A phenylalanine on a loop, just ahead of a strand whose backbone is open to pairing, marks this site on the DUF6036 domain-containing protein from Lentisphaerota. The binder is a 93-residue minibinder. All structures and changes in binding described here are predictions, and none has been measured.

Target sequence: MEELLKKLNDAGVRYVVIGGQAMLQEGMPRFTLDWDLFIPPFDQANFDKLNAALANELDMSVEPLDVQTGDGFVQTFQTSGGILQFHLSPPGLPKFSTVEARAVVHEFHGVPVKYLCLDDLLSSKLAVERDKDSDDILFLTIKKQSQQNG

Starting binder: RVPRWVASKRTARIVRPRGESIPVTLSSSDPEENHRRLERAVKAHREEFRRNRLDIRLKIARGKIFVFVEDPDGKKHVFALPPGSTLLIEPLD

Backbone model:
């Protein structure tokens, strides 16, 4: 996966890592093979860069979606580095530019990667409300309180 | 086992618990003809999809057929199928 993320970075692709990989980065243990990437929903140049950078990995293009029919829909691809899932309108998050401005940079195997900040990650988990998300929500709530008190 | 809703090798895979594999190749260069092929296949299995709480919707845009899938867990997946690609509906491994 780090090689694919490096390709995206070298091509100037804008994205923020969300979901389970962002939970791992915050210290919540889990097994996840999926990488969830939030990308700007209305930036055609970014779609073009993305599709070009991963042309040997993606046999179909990542496409912009009509906001009325595409809300919450995810485009999922199998790649040499694992499963990539592209989000255009992830629930519980503000617009991409706001998320990106708040994002935290961490290295993944030497590759700098933007991840959801703690507040935005908690908001995204609260909006989804799956059974396994209850532990994630508790973890993030405690971590947020700990940072505010320290 | 976890179902995988993935695009790979010009094939979008929709997984359901049981049944035979249903491949639909978009062999026409005409998006309307490919849309009719997919719609007929989806209609032929409509009751099975309903029983499995699998919602499939089709839309033509930009010369492609967009296949919107909502699975029983409420996850929403979409595939943008160009001409020559395949929609494969298969049983869970």
């Amino acid at each position: 996966m780090e090689e694919l993320l490096k390709k995206l970075n070298d091509a100037g692709v804008r994205y923020v890592v969300i979901g389970g990989q962002a939970m791992l980065q915050e210290g919540m243990p889990r097994f996840t093979l999926d990488w969830d990437l939030f990308i700007p929903p209305f930036d055609q140049a970014n779609f073009d860069k993305l599709n070009a950078a991963l042309a040997n990995e993606l046999d179909m293009s990542v496409e912009p979606l009509d906001v009325q029919t595409g809300d919450g829909f995810v485009q999922t691809f199998q790649t040499s580095g694992g499963i990539l899932q592209f989000h255009l309108s992830p629930p519980g998050l503000p617009k991409f530019s706001t998320v990106e401005a708040r994002a935290v940079v961490h290295e993944f195997h030497g590759v700098p990667v933007k991840y959801l900040c703690l507040d935005d990650l908690l908001s995204s988990k609260l909006a989804v409300e799956r059974d396994k998300d209850s532990d994630d929500i508790l973890f993030l709530t405690i971590k947020k309180q700990s940072q505010q008190n320290g | 086992r976890v179902p995988r809703w993935v695009a790979s090798k010009r094939t979008a895979r929709i997984v359901r618990p049981r049944g035979e594999s249903i491949p639909v190749t978009l062999s026409s260069s005409d998006p309307e003809e490919n849309h009719r092929r997919l719609e007929r296949a989806v209609k032929a299995h409509r009751e099975e999809f309903r029983r499995n709480r699998l919602d499939i919707r089709l839309k033509i845009a930009r010369g492609k057929i967009f296949v919107f899938v909502e699975d029983p867990d409420g996850k929403k997946h979409v595939f943008a199928l160009p001409p020559g690609s395949t929609l494969l509906i298969e049983p869970l491994d």

The phenylalanine is the target's F73, and binder residues F68, K76 and V78 gather around it. Backbone hydrogen bonds join binder K76 and V78 to target V74, and binder A7 to target T76 and Q78. Binder R62 and K64 form salt bridges with target E63. Each design makes changes to the parent sequence, the best binder so far, and is compared with it.

## Design 1: V6I+A12E

V6I+A12E is predicted to impair binding severely. In the parent sequence, V6 rests on target T76 and A12 grazes target M60, but the variant cannot be placed reliably. Isoleucine may crowd the paired strands, or glutamate may sit badly beside the nonpolar methionine. Neither change is kept.

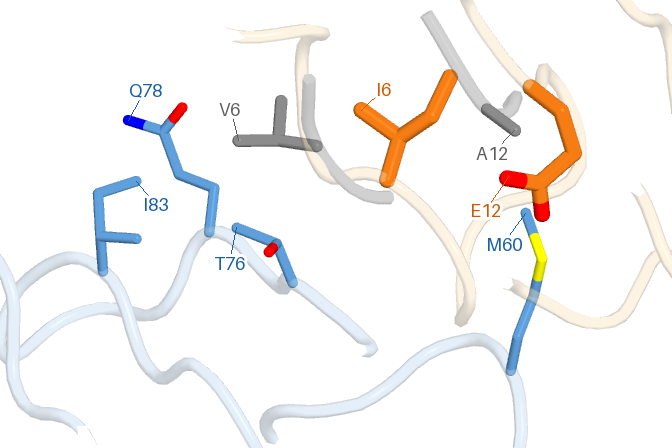
V6I+A12E overlaid on the parent's pose, with old side chains gray, new ones orange, and target M60, T76, Q78 and I83 blue. Each close-up shows one of several predicted models, with close polar atoms joined by dashes; the text counts only contacts that most of the models share.

## Design 2: A7L+K59P

With A7L+K59P, predicted affinity decreases sharply. The leucine reaches target M60 but gives up alanine's contact with F77 and backbone bond to Q78. Proline removes light contacts with target D66 and T69 and may distort its own strand. Binder R62 also loses its salt bridge. Either change could be responsible, and both are dropped.

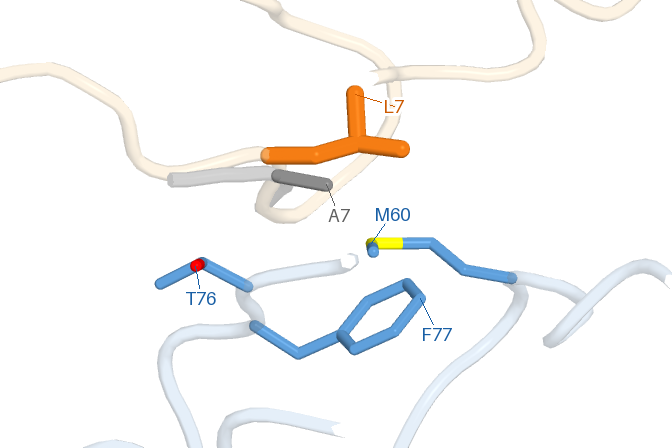
A7L with target M60, T76 and F77.

## Design 3: K9G+I60P

K9G+I60P is predicted to improve binding and becomes the parent sequence. The backbone of binder K9 hydrogen-bonds to target D59, whereas glycine only brushes D59 and M60. Binder position 60 has no lasting target contact before or after. The contacts do not explain the gain, though altered backbone preferences might.

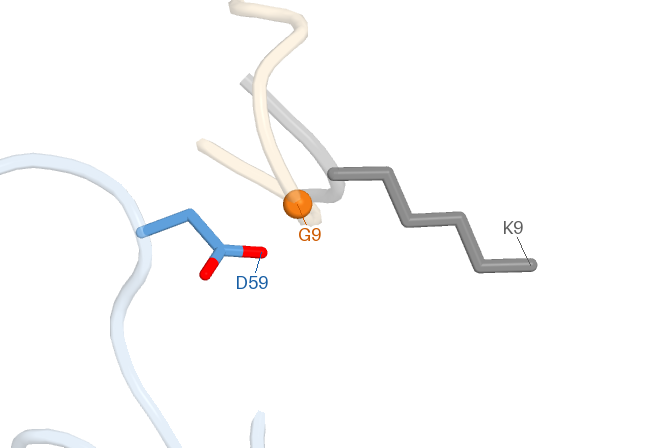
K9G with target D59.

## Design 4: A12M

A12M gives a much poorer predicted binder and is discarded. Alanine and methionine both only skim target M60, so the contacts offer no explanation. Perhaps this binder strand has little room for a long side chain.

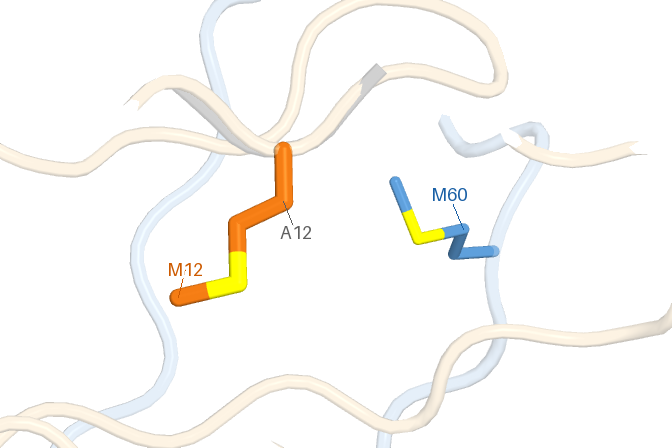
A12M with target M60.

## Design 5: W5F

Predicted affinity increases with W5F, which is carried forward. On this binder loop, either ring makes only glancing contact with target T76. The smaller ring may fit the loop more easily, but no new interaction accounts for the result.

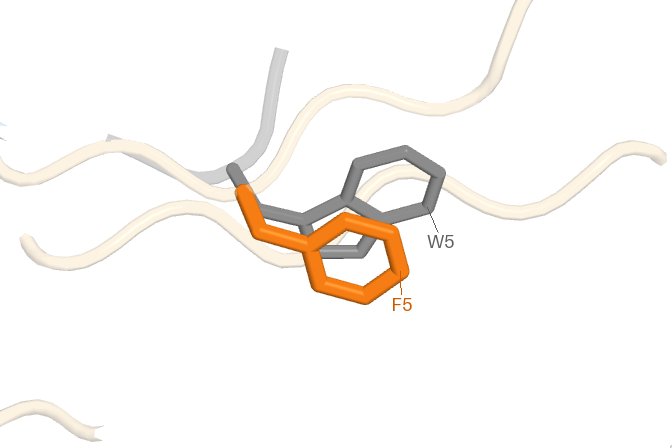
W5F, with no target residue near enough to draw.

## Design 6: V78A

V78A is predicted to be tolerated, with binding about unchanged. Valine lies against target L65, F73 and Q75, while alanine retains just F73 and the backbone pairing with V74. Binder F68 now reaches target L65, which may compensate. The parent sequence keeps valine.

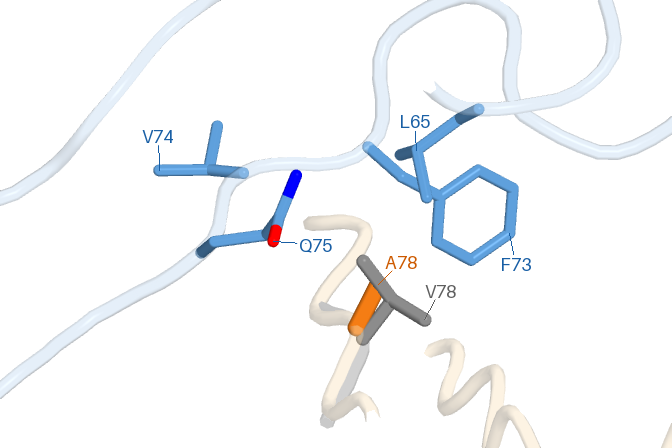
V78A with target L65, F73, V74 and Q75.

## Design 7: K75R+L92A

K75R+L92A is predicted to be advantageous, and both changes enter the parent sequence. Binder K75 presses against target R130 and lies near K132, all positively charged. Arginine remains near both charges but no longer presses on R130. Binder loop position 92 has no stable target contact in either form, while binder R4 gains one with target I83. These shifts may help, but neither change can be credited alone.

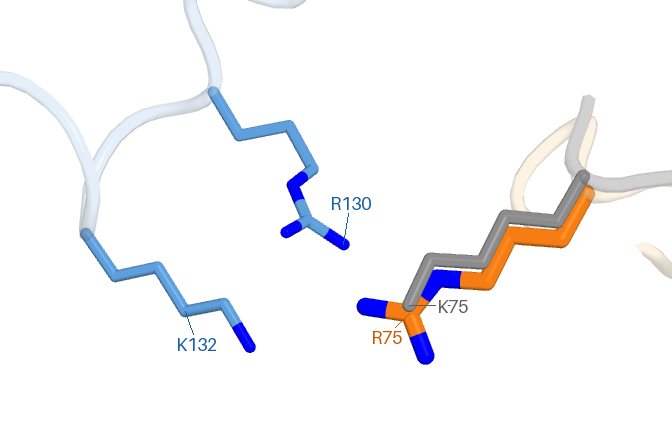
K75R with target R130 and K132.

## Design 8: V69Y

Predicted affinity is far lower with V69Y, so valine stays. Both side chains hardly meet target F73. Elsewhere, binder R4 leaves target I83 and binder A12 settles against target M60, suggesting that the bulky ring disturbs the binder's own packing and shifts its seating.

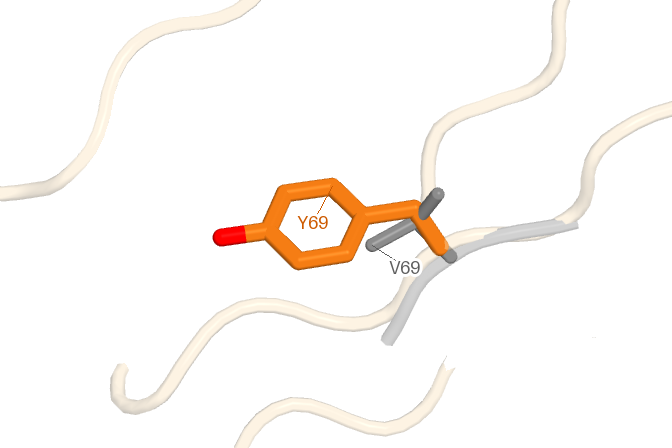
V69Y, with no target residue near enough to draw.

## Design 9: L81Y

L81Y is predicted to be highly damaging and is not kept. Tyrosine covers target M60 as leucine does, and binder H77 gains a hydrogen bond to target T76. However, binder R4 loses its salt bridge to target D34 and its contact with I83, and binder V6 leaves target T76. The larger, more polar ring may tilt the binder at the expense of distant contacts.

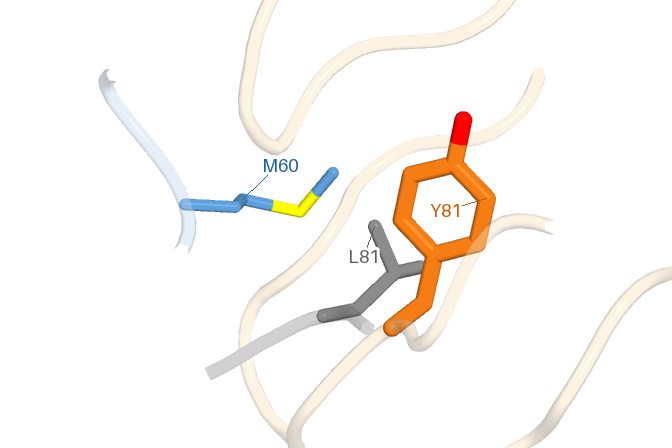
L81Y with target M60.

## Design 10: S8I+A80E

S8I+A80E yields a far poorer predicted binder, and the parent sequence stands. Binder S8 lightly touches target Q78 and binder A80 sits against target E63, but the variant has no dependable bound arrangement. Repulsion between the new glutamate and E63 is plausible, although the bulkier isoleucine may also contribute.

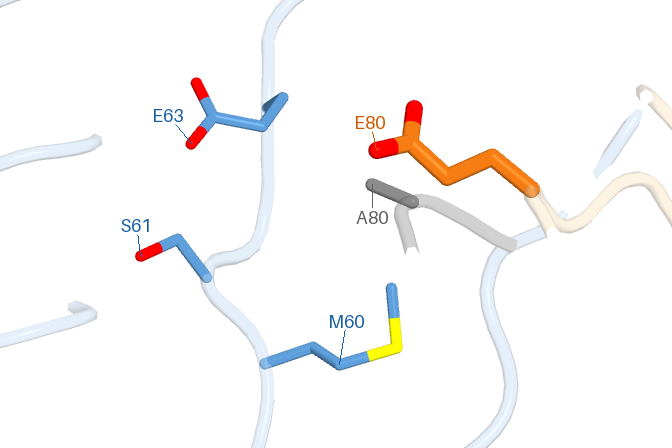
A80E with target M60, S61 and E63.

## Design 11: S85A

S85A leaves predicted affinity essentially level and is not adopted. Serine and alanine on this binder strand both just graze target M60, so the hydroxyl appears to add little.

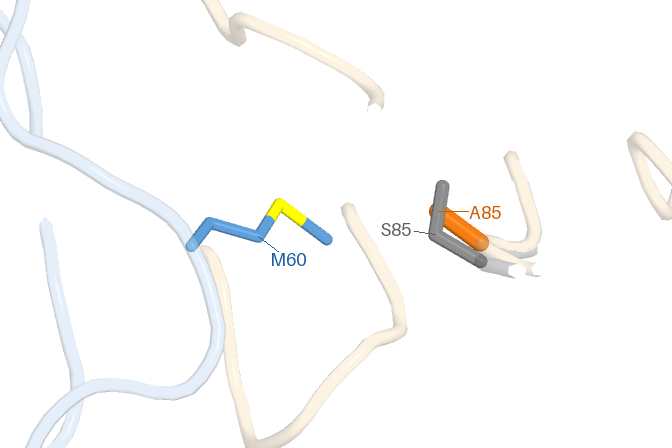
S85A with target M60.

## Design 12: R57W+A80L

R57W+A80L is predicted to impair binding and is set aside. Tryptophan lies against target F73, which arginine scarcely reaches. Leucine keeps alanine's contact with target E63, but binder F66 loses its own. Leucine may be crowding its neighbour, though its effect cannot be separated from tryptophan's.

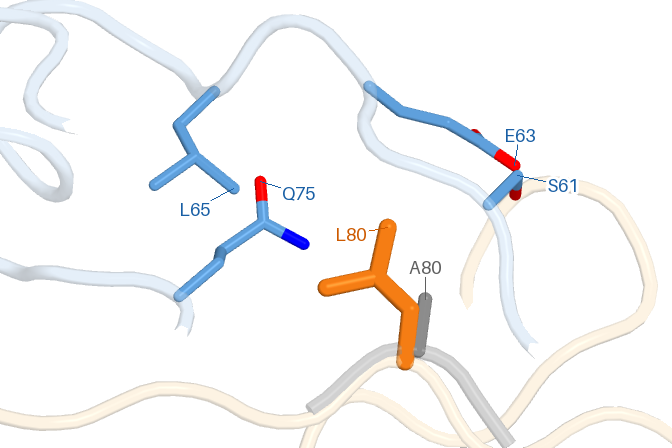
A80L with target S61, E63, L65 and Q75.

## Design 13: A12M+K76R

Predicted affinity decreases steeply with A12M+K76R, and neither change is retained. Arginine preserves lysine's contacts with target F73 and V74, trading G72 for a hydrogen bond to the backbone of D71. Binder position 12 still only skims target M60, and binder R4 loses target I83. Given its earlier result alone, A12M is the likelier cause.

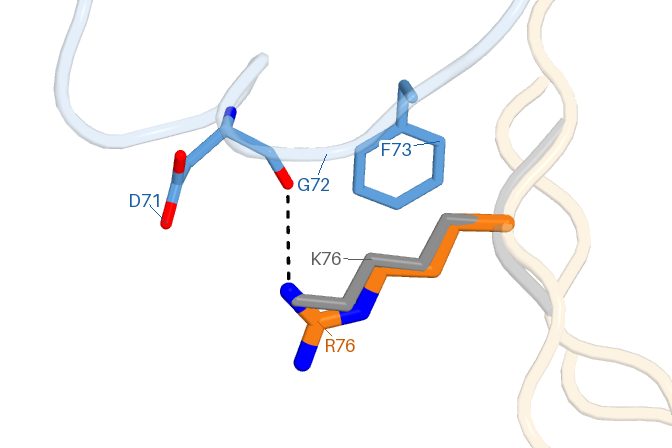
K76R with target D71, G72 and F73.

## Design 14: K76P+P82G

K76P+P82G is a poorer predicted binder than the parent sequence, which is kept. The new proline holds on to target F73 and V74 but not G72, and glycine gives up binder P82's contact with target M60. Binder R75 moves from target K132 toward V74 and H87, binder P3 replaces R4 against target I83, and R4's salt bridge breaks. Stiffening a strand while loosening a loop may reseat the binder.

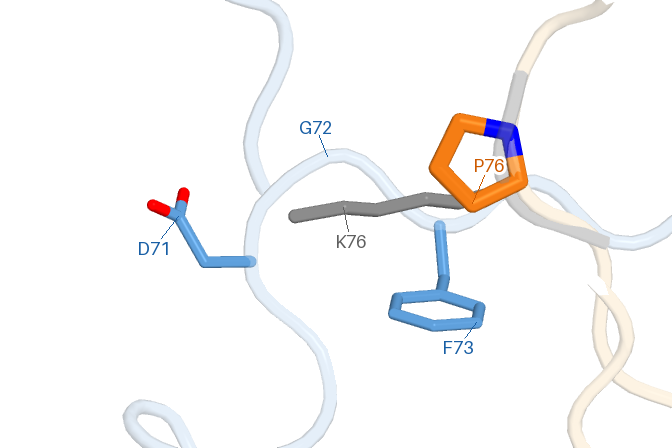
K76P with target D71, G72 and F73.

## Design 15: K76Y

K76Y is predicted to impair binding greatly, so lysine remains. Lysine lies along target G72 and F73 while pairing with V74, whereas the tyrosine variant finds no convincing placement. A broad, rigid ring may fit this target loop less well than a slender, flexible chain.

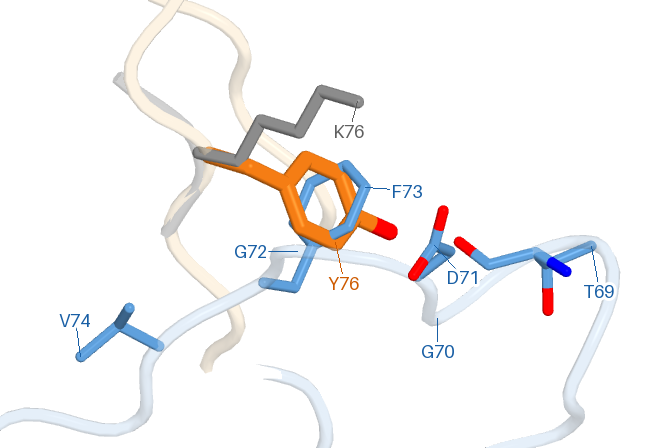
K76Y overlaid on the parent's pose, with target residues T69 through V74.

## Design 16: A7M

With A7M, predicted affinity is lower, and alanine stays. Methionine keeps the backbone bonds to target T76 and Q78 and the contact with F77, and also reaches M60. Binder K64 and K76 gain hydrogen bonds to target S61 and D71, respectively, but binder L81 loses M60. As with leucine earlier, reaching M60 from position 7 may disturb more than it adds.

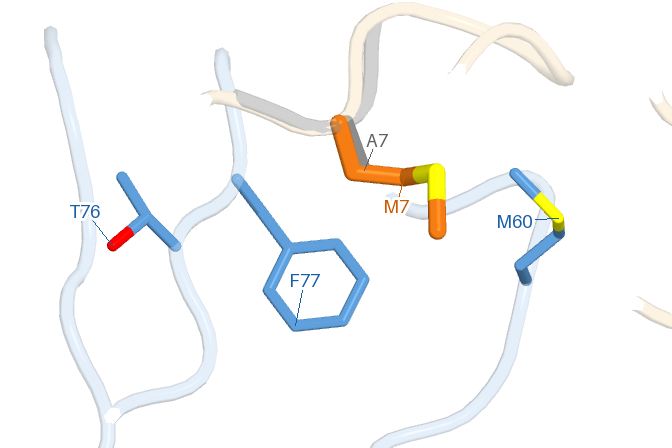
A7M with target M60, T76 and F77.

## The best design and its interface

The best design carries W5F+K9G+I60P+K75R+L92A. Its predicted affinity is far higher than the starting binder's, and its interface is modelled with confidence.

Final binder: RVPRFVASGRTARIVRPRGESIPVTLSSSDPEENHRRLERAVKAHREEFRRNRLDIRLKPARGKIFVFVEDPDGRKHVFALPPGSTLLIEPAD

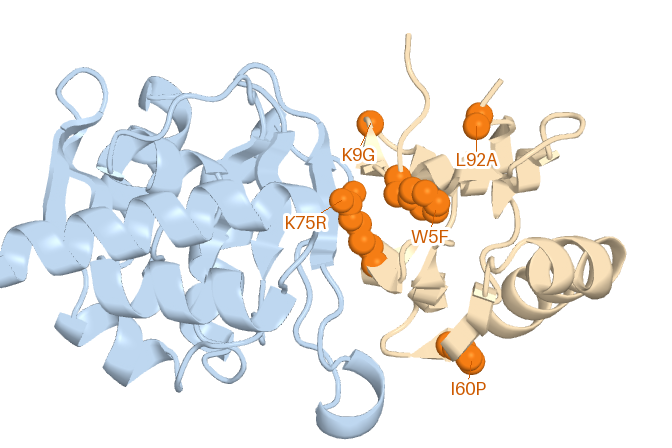
The final complex, with the target pale blue, the binder pale orange and side chains that differ from the start as orange spheres.

The predictions favor a binder that pairs its backbone with the target's strand, through A7 to target T76 and Q78 and through K76 and V78 to target V74. Nonpolar surfaces surround this pairing: binder V6 lies along the strand, F66 meets target L65, F68 meets target F73, and L81 and P82 cover target M60. Positive side chains answer the target's acids, with binder R62 and K64 at E63 and binder R4 at D34.

On the binder, the predictions also favor alanine at 7, 12 and 80, valine at 69, lysine at 76 and leucine at 81, while 78 accepts valine or alanine. They disfavor longer side chains at 7 and 12, tyrosine at 69, 76 or 81 and, less certainly, bulk or negative charge at 80. The predicted gains come from the margins of the interface or beyond, with its central contacts left intact.